The target was a DUF4397 domain-containing protein from Eubacteriales.

Target sequence: MDFCNKFQSSINLPNPITQVASMSYDLYQSIQGNFFLGSTDELIFGNGTRAWAGLFNPFNSNVNFFVYSWEVANTGDSPIRAQIWFNSYPTGQPMRVLTVAPGNTALCPLPKPKVKFLQATNVTSEPEDGVKAFVRRAQANTTVGDVEFGKFIFAPGGSFLIDLSNPEAPNEPAKAIVSYTWFEEKINC

Starting nanobody, numbered sequentially along the chain: QVQLQESGGGLVQPGGSLRLSCAASGDYSGILAVGWYRQAPGHQRELVAVKFYEVIIDYTESVKGRFTISRDNARKMVYLQMNSLKPEDTAVYYCNARKKKTTGARLDLYDYWGQGTQVTVSS

The predicted pose of the binder on its target:
Amino acid sequence: MDFCNKFQSSINLPNPITQVASMSYDLYQSIQGNFFLGSTDELIFGNGTRAWAGLFNPFNSNVNFFVYSWEVANTGDSPIRAQIWFNSYPTGQPMRVLTVAPGNTALCPLPKPKVKFLQATNVTSEPEDGVKAFVRRAQANTTVGDVEFGKFIFAPGGSFLIDLSNPEAPNEPAKAIVSYTWFEEKINC
Amino acid sequence: QVQLQESGGGLVQPGGSLRLSCAASGDYSGILAVGWYRQAPGHQRELVAVKFYEVIIDYTESVKGRFTISRDNARKMVYLQMNSLKPEDTAVYYCNARKKKTTGARLDLYDYWGQGTQVTVSS
């Protein structure tokens, strides 16, 4: 007695089903090629010097940028202070422009950011001008940070900067890595 | 308020070099960008070179490798070294500075321009 296995059930849907999918705005921006990320070198400071890392929106970018997340990894053996600045002018000479990666590596050509990611070390004073937004303290060998979901928004000429110092151990060396994620939107007016 | 004064223009043979200078006076604080623009007769003013935030430099394609912008903050000077000059480089060259002004949390950007200096490249 042969068994013929004919379990085929077809569900015939005579009317089309409109399907919707919701996605987080960060995923949407990444799919569009507008989401970017990067990390500094290990920044060396302390002993009377500071370091900073910042995202800078050029005057001619025609985009706003939206900070999605930031992190400060304290890789040193003493506490550090991370001061967030909005729209400041940095006082030290930036040491270099950092490489930035797109979140969406499946696009051809690869997306390129308009925003510039800069770092500096051997800085002796705070950033000029702008607004001190908030501060974080990072214990030795810890990472602090937050996801802002794009709530910090910067027009052309604006900037988001983290200024690093070690006021609790001013005669000690210090080191940290700063990481950012952000997205960009073209200005339409 | 920033005031800008260009110098160093003149007549030069093709293949020659010139160095333009721009002296800044007044309140030099909050300068986020310095640059050089040029305007040939019958054309709109165009960007030649700009330096943002001390380390970000952009050139118009036709001058890449031939022109170099530099800035001396101590002397409040901006320079444009122009090498391998071509007749199409003939124009009035303008120094520009973009200054940040902050009022509370508001960020405003202002352009300041020099009077211009004539550069003529002809055989």

All structures and outcomes described here were predicted by computation, and none was measured experimentally.

## Trial 1: position 32

When L to P was introduced at position 32, in CDR1, predicted binding held steady, and the starting design remained the reference. Proline lay against target F59 and Y89 as leucine had, suggesting that a compact nonpolar ring could serve here. Binder K100 gained hydrogen bonds to target S159 and the G157 backbone, without net benefit.

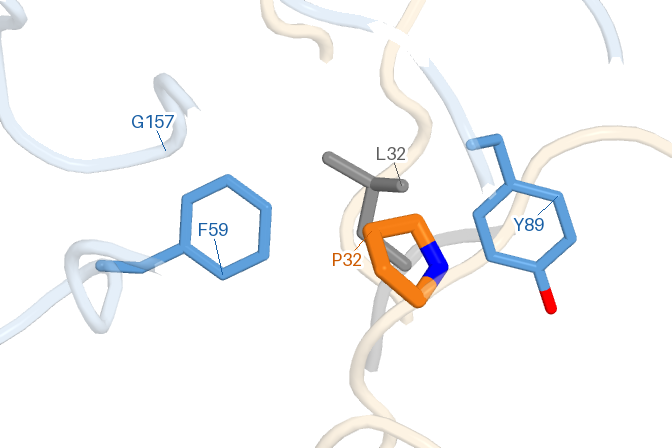
L to P at position 32 near target F59, Y89 and G157, with the old side chain gray, the new one orange and target residues blue. In every panel, a dashed line is a polar contact in that particular model; the text goes by what most predictions agree on, which may be fewer bonds.

## Trial 2: positions 32 and 53

Against the reference, L to Q at position 32 with Y to E at position 53, in CDR2, was computed to be strongly negative for binding. The original residues had covered target F56, F59 and Y89, whereas the variant could not be placed reliably. Polar side chains probably suited this aromatic surface poorly, although neither swap could be blamed individually.

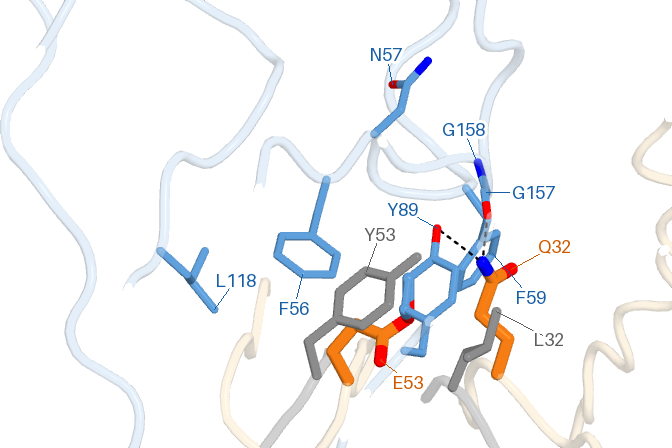
L to Q at position 32 and Y to E at position 53, with target F56, F59 and Y89.

## Trial 3: position 31

With I to M at position 31, in CDR1, affinity was expected to stay put. The backbone of binder I31 had formed a hydrogen bond to target Y89, which methionine only grazed, and binder L32 also lost contact with that tyrosine. Neither interaction appeared indispensable.

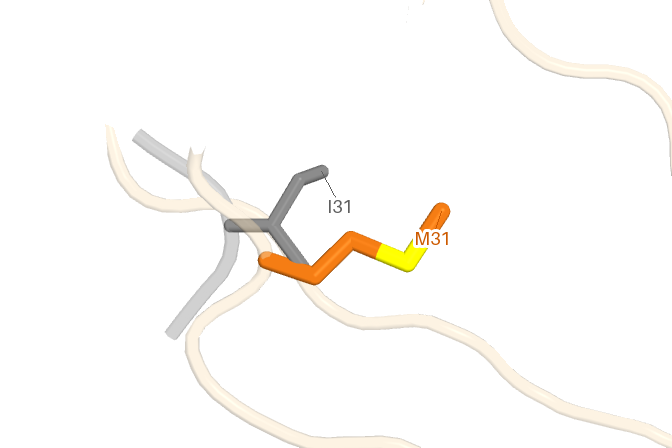
I to M at position 31, with no target residue close enough to be drawn.

## Trial 4: position 52

The swap of F to Y at position 52, in CDR2, was neutral for predicted affinity. The ring stayed against target P58 and F59, and its new hydroxyl allowed a hydrogen bond to the F59 backbone. That bond may merely have repaid the cost of removing the hydroxyl from water.

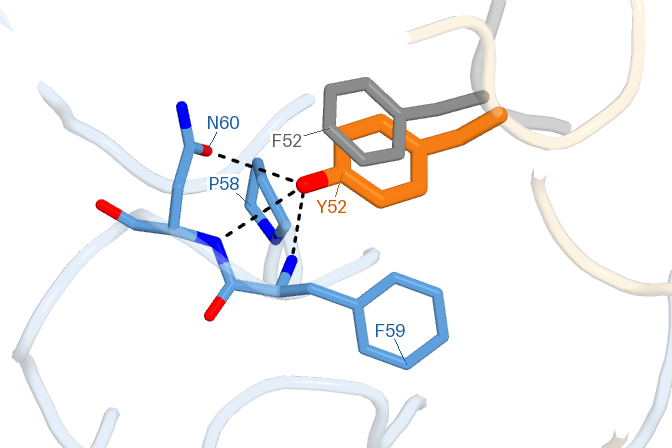
F to Y at position 52, with target P58, F59 and N60.

## Trial 5: position 100

Introducing K to T at position 100, in CDR3, left modelled binding unchanged. Lysine had made a salt bridge with target D129 and a hydrogen bond to the N87 backbone, while the shorter threonine only skimmed D129 and G157. The backbone of binder T102 picked up a hydrogen bond to D129, perhaps compensating.

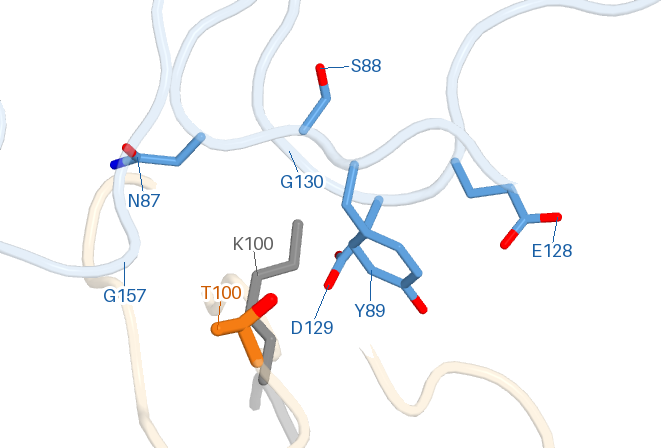
K to T at position 100, with target N87, D129 and G157.

## Trial 6: positions 32 and 53

The computed outcome of L to Y at position 32 with Y to L at position 53 was flat relative to the reference. Binder Y32 retained target Y89 but not F59, and binder L53 still met target F56 and Y89. Unlike the polar pair in trial 2, these residues preserved a largely hydrophobic face, which plausibly explained the tolerance.

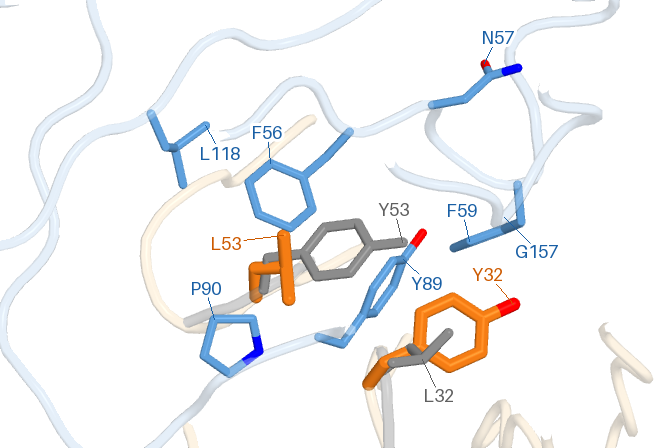
L to Y at position 32 and Y to L at position 53, with target F56, F59 and Y89.

## Trial 7: position 56

In the event of I to R at position 56, in CDR2, affinity was predicted to decrease. Isoleucine had rested against target K116 and L118, and with arginine no dependable binding arrangement emerged. A positive charge may have been unwelcome beside the target's lysine and leucine.

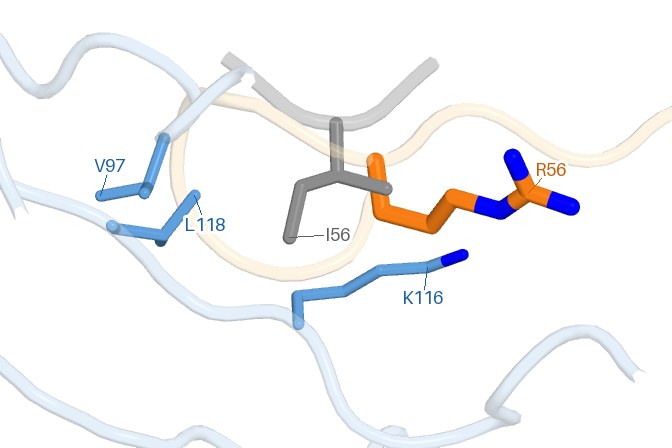
I to R at position 56, with target V97, K116 and L118.

## Trial 8: position 30

The swap of G to R at position 30, in CDR1, enhanced predicted affinity, and this design became the reference. Glycine had made no consistent contact. Arginine reached along target Y89 and formed a salt bridge with D129, so its length and charge seemed well matched to an aromatic ring bordered by an acidic loop.

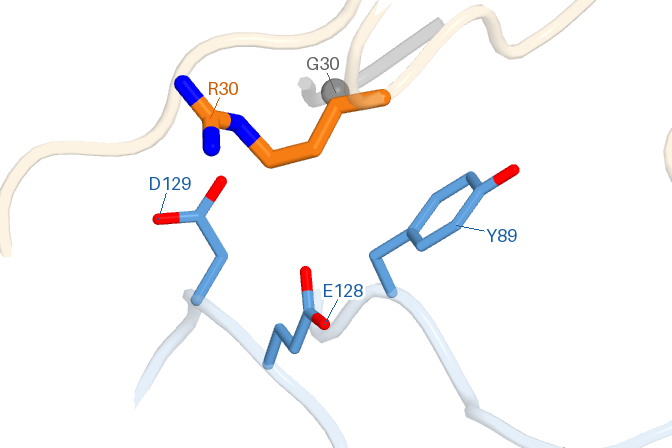
G to R at position 30, with target Y89, E128 and D129.

## Trial 9: position 53

On introducing Y to F at position 53, predicted binding stayed level, and tyrosine was retained. Phenylalanine kept the contacts with target F56, Y89 and P90 and added W52, M95 and L118, while binder R30 lost its salt bridge to target D129. These changes may have offset each other, and the hydroxyl appeared dispensable.

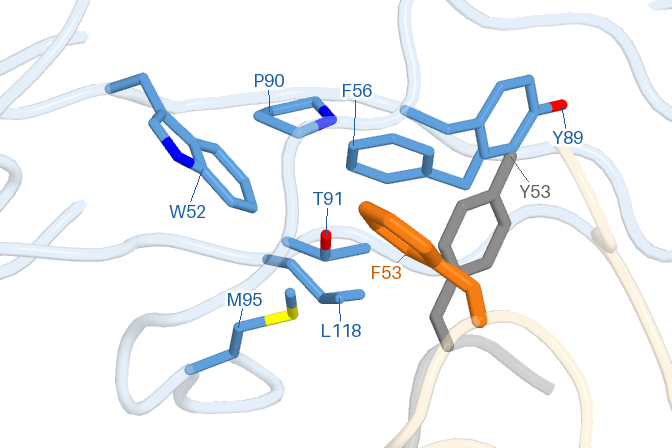
Y to F at position 53, with target W52, F56, Y89, P90, M95 and L118.

## Trial 10: position 98

Compared with the reference, R to K at position 98, in CDR3, was computed to be positive for binding, and it was carried forward alongside R30. Both side chains were positively charged and both lay against target F59. The contacts therefore did not explain the gain.

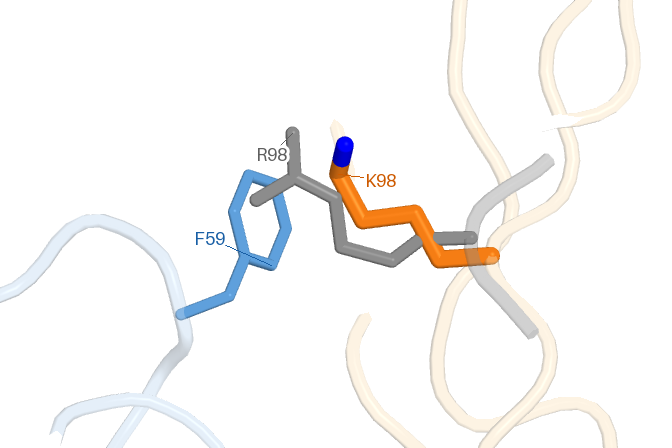
R to K at position 98, with target F59.

## Trial 11: position 53

With Y to S at position 53, affinity was expected to fall sharply. In the current reference, tyrosine spanned target F56, Y89, P90, M95 and L118, whereas serine only brushed the last two. Binder R30 also lost target Y89 and a salt bridge to E128. Given the earlier tolerance of phenylalanine and leucine, the likeliest cause was the loss of hydrophobic bulk.

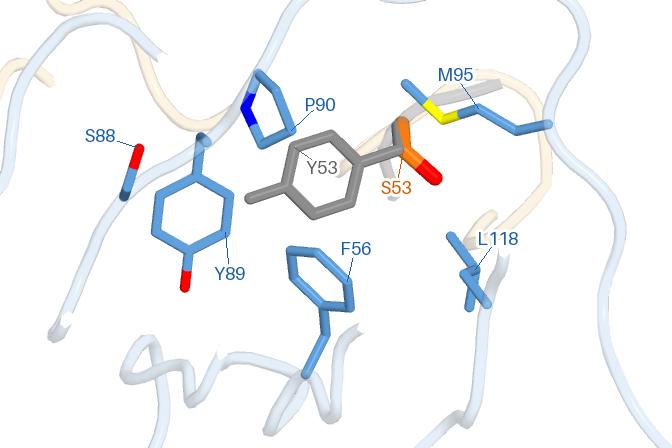
Y to S at position 53, with target F56, Y89, P90, M95 and L118.

## Trial 12: positions 52 and 101

The swaps of F to I at position 52 and K to T at position 101, in CDR3, together enhanced predicted affinity, and both entered the reference. Binder F52 had been touching target P58, whereas isoleucine settled against F59. Position 101 remained at the fringe of target D129. Binder V55 gained target L118, and binder R30 lost its salt bridge to target E128. A better nonpolar fit was plausible, but neither swap was tested alone.

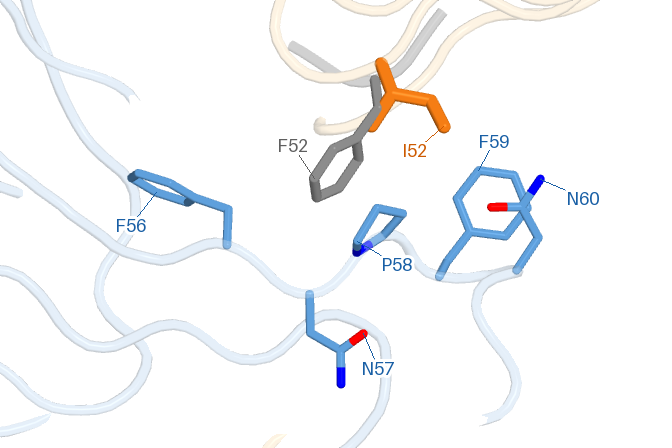
F to I at position 52, with target F56, P58 and F59.

## Trial 13: position 109

When L to F was introduced at position 109, in CDR3, modelled binding loosened. Phenylalanine kept leucine's contact with target G157 and added F59. However, binder R30 lost target E128 and D129, and binder K100 took over the D129 salt bridge. The larger ring may have disturbed how the loops sat on the target.

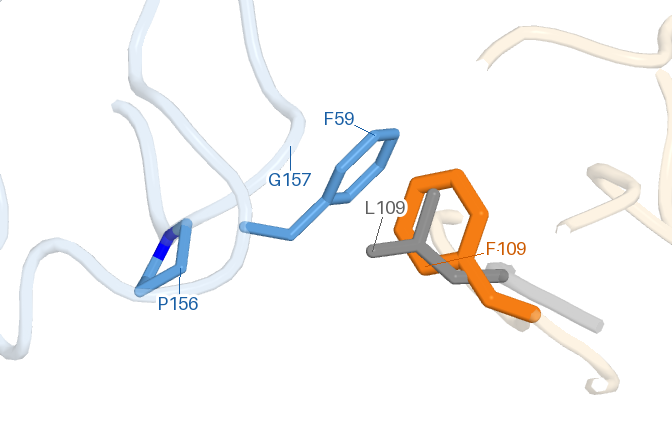
L to F at position 109, with target F59, P156 and G157.

## Trial 14: position 104

Set against the reference, G to K at position 104, in CDR3, was computed to be markedly negative for binding. Both residues made only glancing contact with target G130 and V131. Binder K100 exchanged hydrogen bonds to the target S88 and G157 backbones for one to the N87 backbone and a D129 salt bridge. The loop may have needed glycine's small size or backbone flexibility.

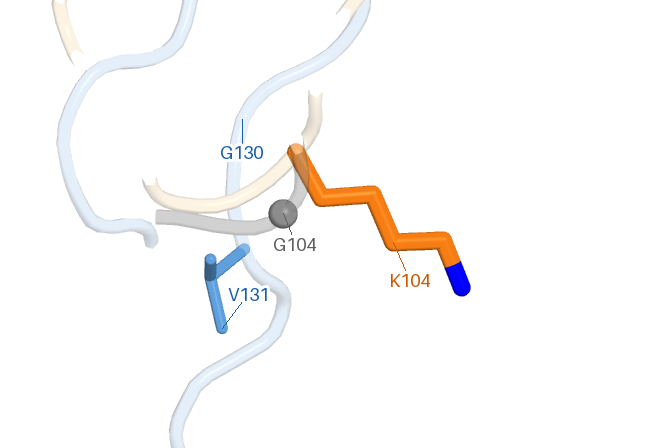
G to K at position 104, with target G130 and V131.

## Trial 15: positions 30 and 105

Given R to D at position 30 and A to G at position 105, in CDR3, affinity was predicted to decline. Aspartate kept none of arginine's contacts with target Y89, E128 and D129, while position 105 retained its backbone hydrogen bond to target N87. A short acid facing an acidic loop was the likelier cause, although the glycine could have contributed.

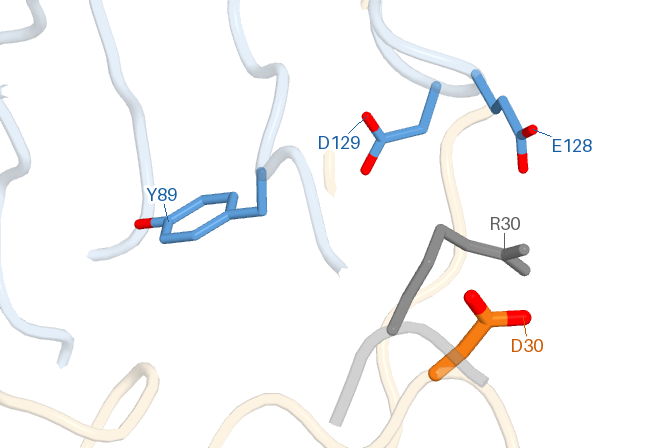
R to D at position 30, with target Y89, E128 and D129.

## Trial 16: position 52

The swap of I to R at position 52 greatly reduced predicted affinity. Arginine kept the contact with target F59 and added hydrogen bonds to Y89 and the N57 backbone. Meanwhile, binder R30 lost its salt bridge to target D129, and binder I31 its hydrogen bond to target Y89. Burying a charge where uncharged residues had been accepted probably cost more than the new bonds returned.

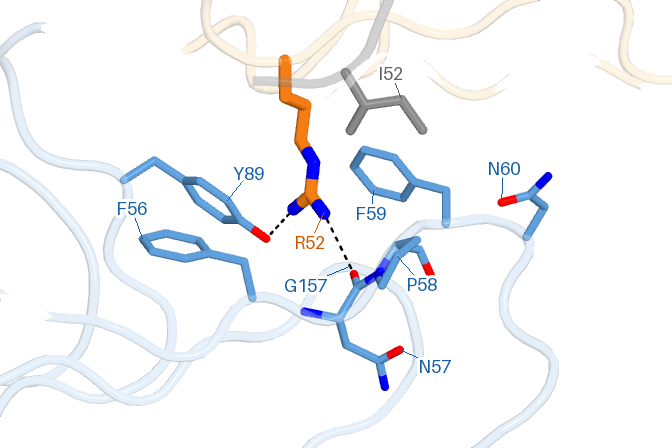
I to R at position 52, with target N57, F59 and Y89.

## Trial 17: positions 30 and 53

Introducing R to K at position 30 with Y to S at position 53 gave looser predicted binding. Lysine held none of arginine's contacts with target Y89, E128 and D129, and serine replaced tyrosine's packing against target F56, Y89 and P90 with a hydrogen bond to the P90 backbone. The binder also shifted on the target. Since serine alone had been harmful in trial 11, the loss could not be assigned to lysine.

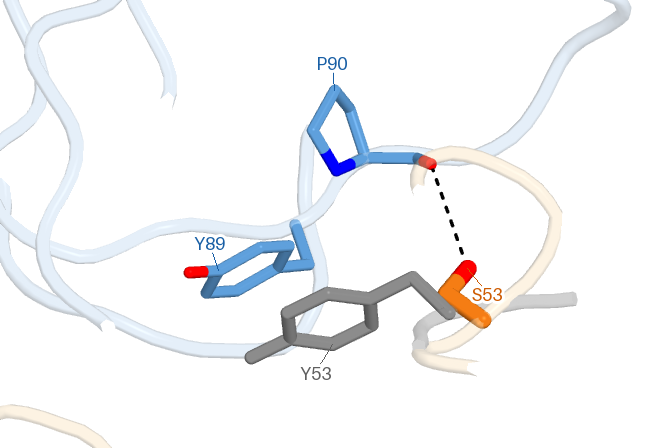
Y to S at position 53, with the old binder laid onto the new pose and target Y89 and P90 drawn.

## Trial 18: position 104

For G to R at position 104, the computed outcome was strongly negative for binding relative to the reference. Glycine had skirted target G130 and V131, and arginine merely grazed V131, while binder K100 lost its hydrogen bonds to target G157 and S159. As with lysine, a long basic side chain seemed to unsettle CDR3 without finding a partner.

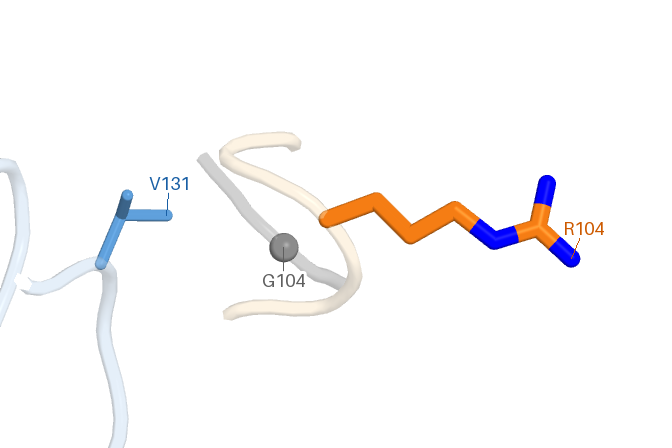
G to R at position 104, with target V131.

## The final design and the target's preferences

The best design was the reference established in trial 12. It carried G to R at position 30, F to I at position 52, R to K at position 98 and K to T at position 101. Its interface was modelled with confidence, and it was predicted to bind far better than the starting nanobody.

Final sequence: QVQLQESGGGLVQPGGSLRLSCAASGDYSRILAVGWYRQAPGHQRELVAVKIYEVIIDYTESVKGRFTISRDNARKMVYLQMNSLKPEDTAVYYCNAKKKTTTGARLDLYDYWGQGTQVTVSS

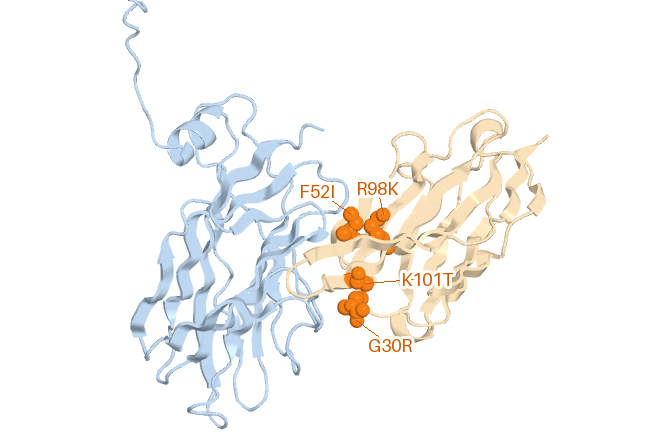
The final complex, with the target pale blue, the binder pale orange and side chains differing from the start shown as orange spheres.

The predictions favored nonpolar cover for the target's aromatic and aliphatic surface. Binder A33, V50, I52 and K98 gathered around target F59, with an uncharged residue preferred at position 52 and lysine over arginine at 98. Position 53 needed a large hydrophobic side chain against target F56, Y89 and P90, while binder V55 covered target M95, V97 and L118, and binder I56 met target K116. At the polar edge, arginine was favored at position 30, reaching target Y89, E128 and D129. Binder K100, T102 and A105 supplied hydrogen bonds around target N87, S88, G130, G157 and S159, although threonine had been tolerated at position 100.

The predictions argued against arginine at binder positions 52 and 56, serine at 53, long basic residues in place of G104 and phenylalanine in place of L109. With less certainty, they also disfavored an acid at position 30 and a polar pair at 32 and 53. Added contacts were favored only when the rest of the interface could accommodate them.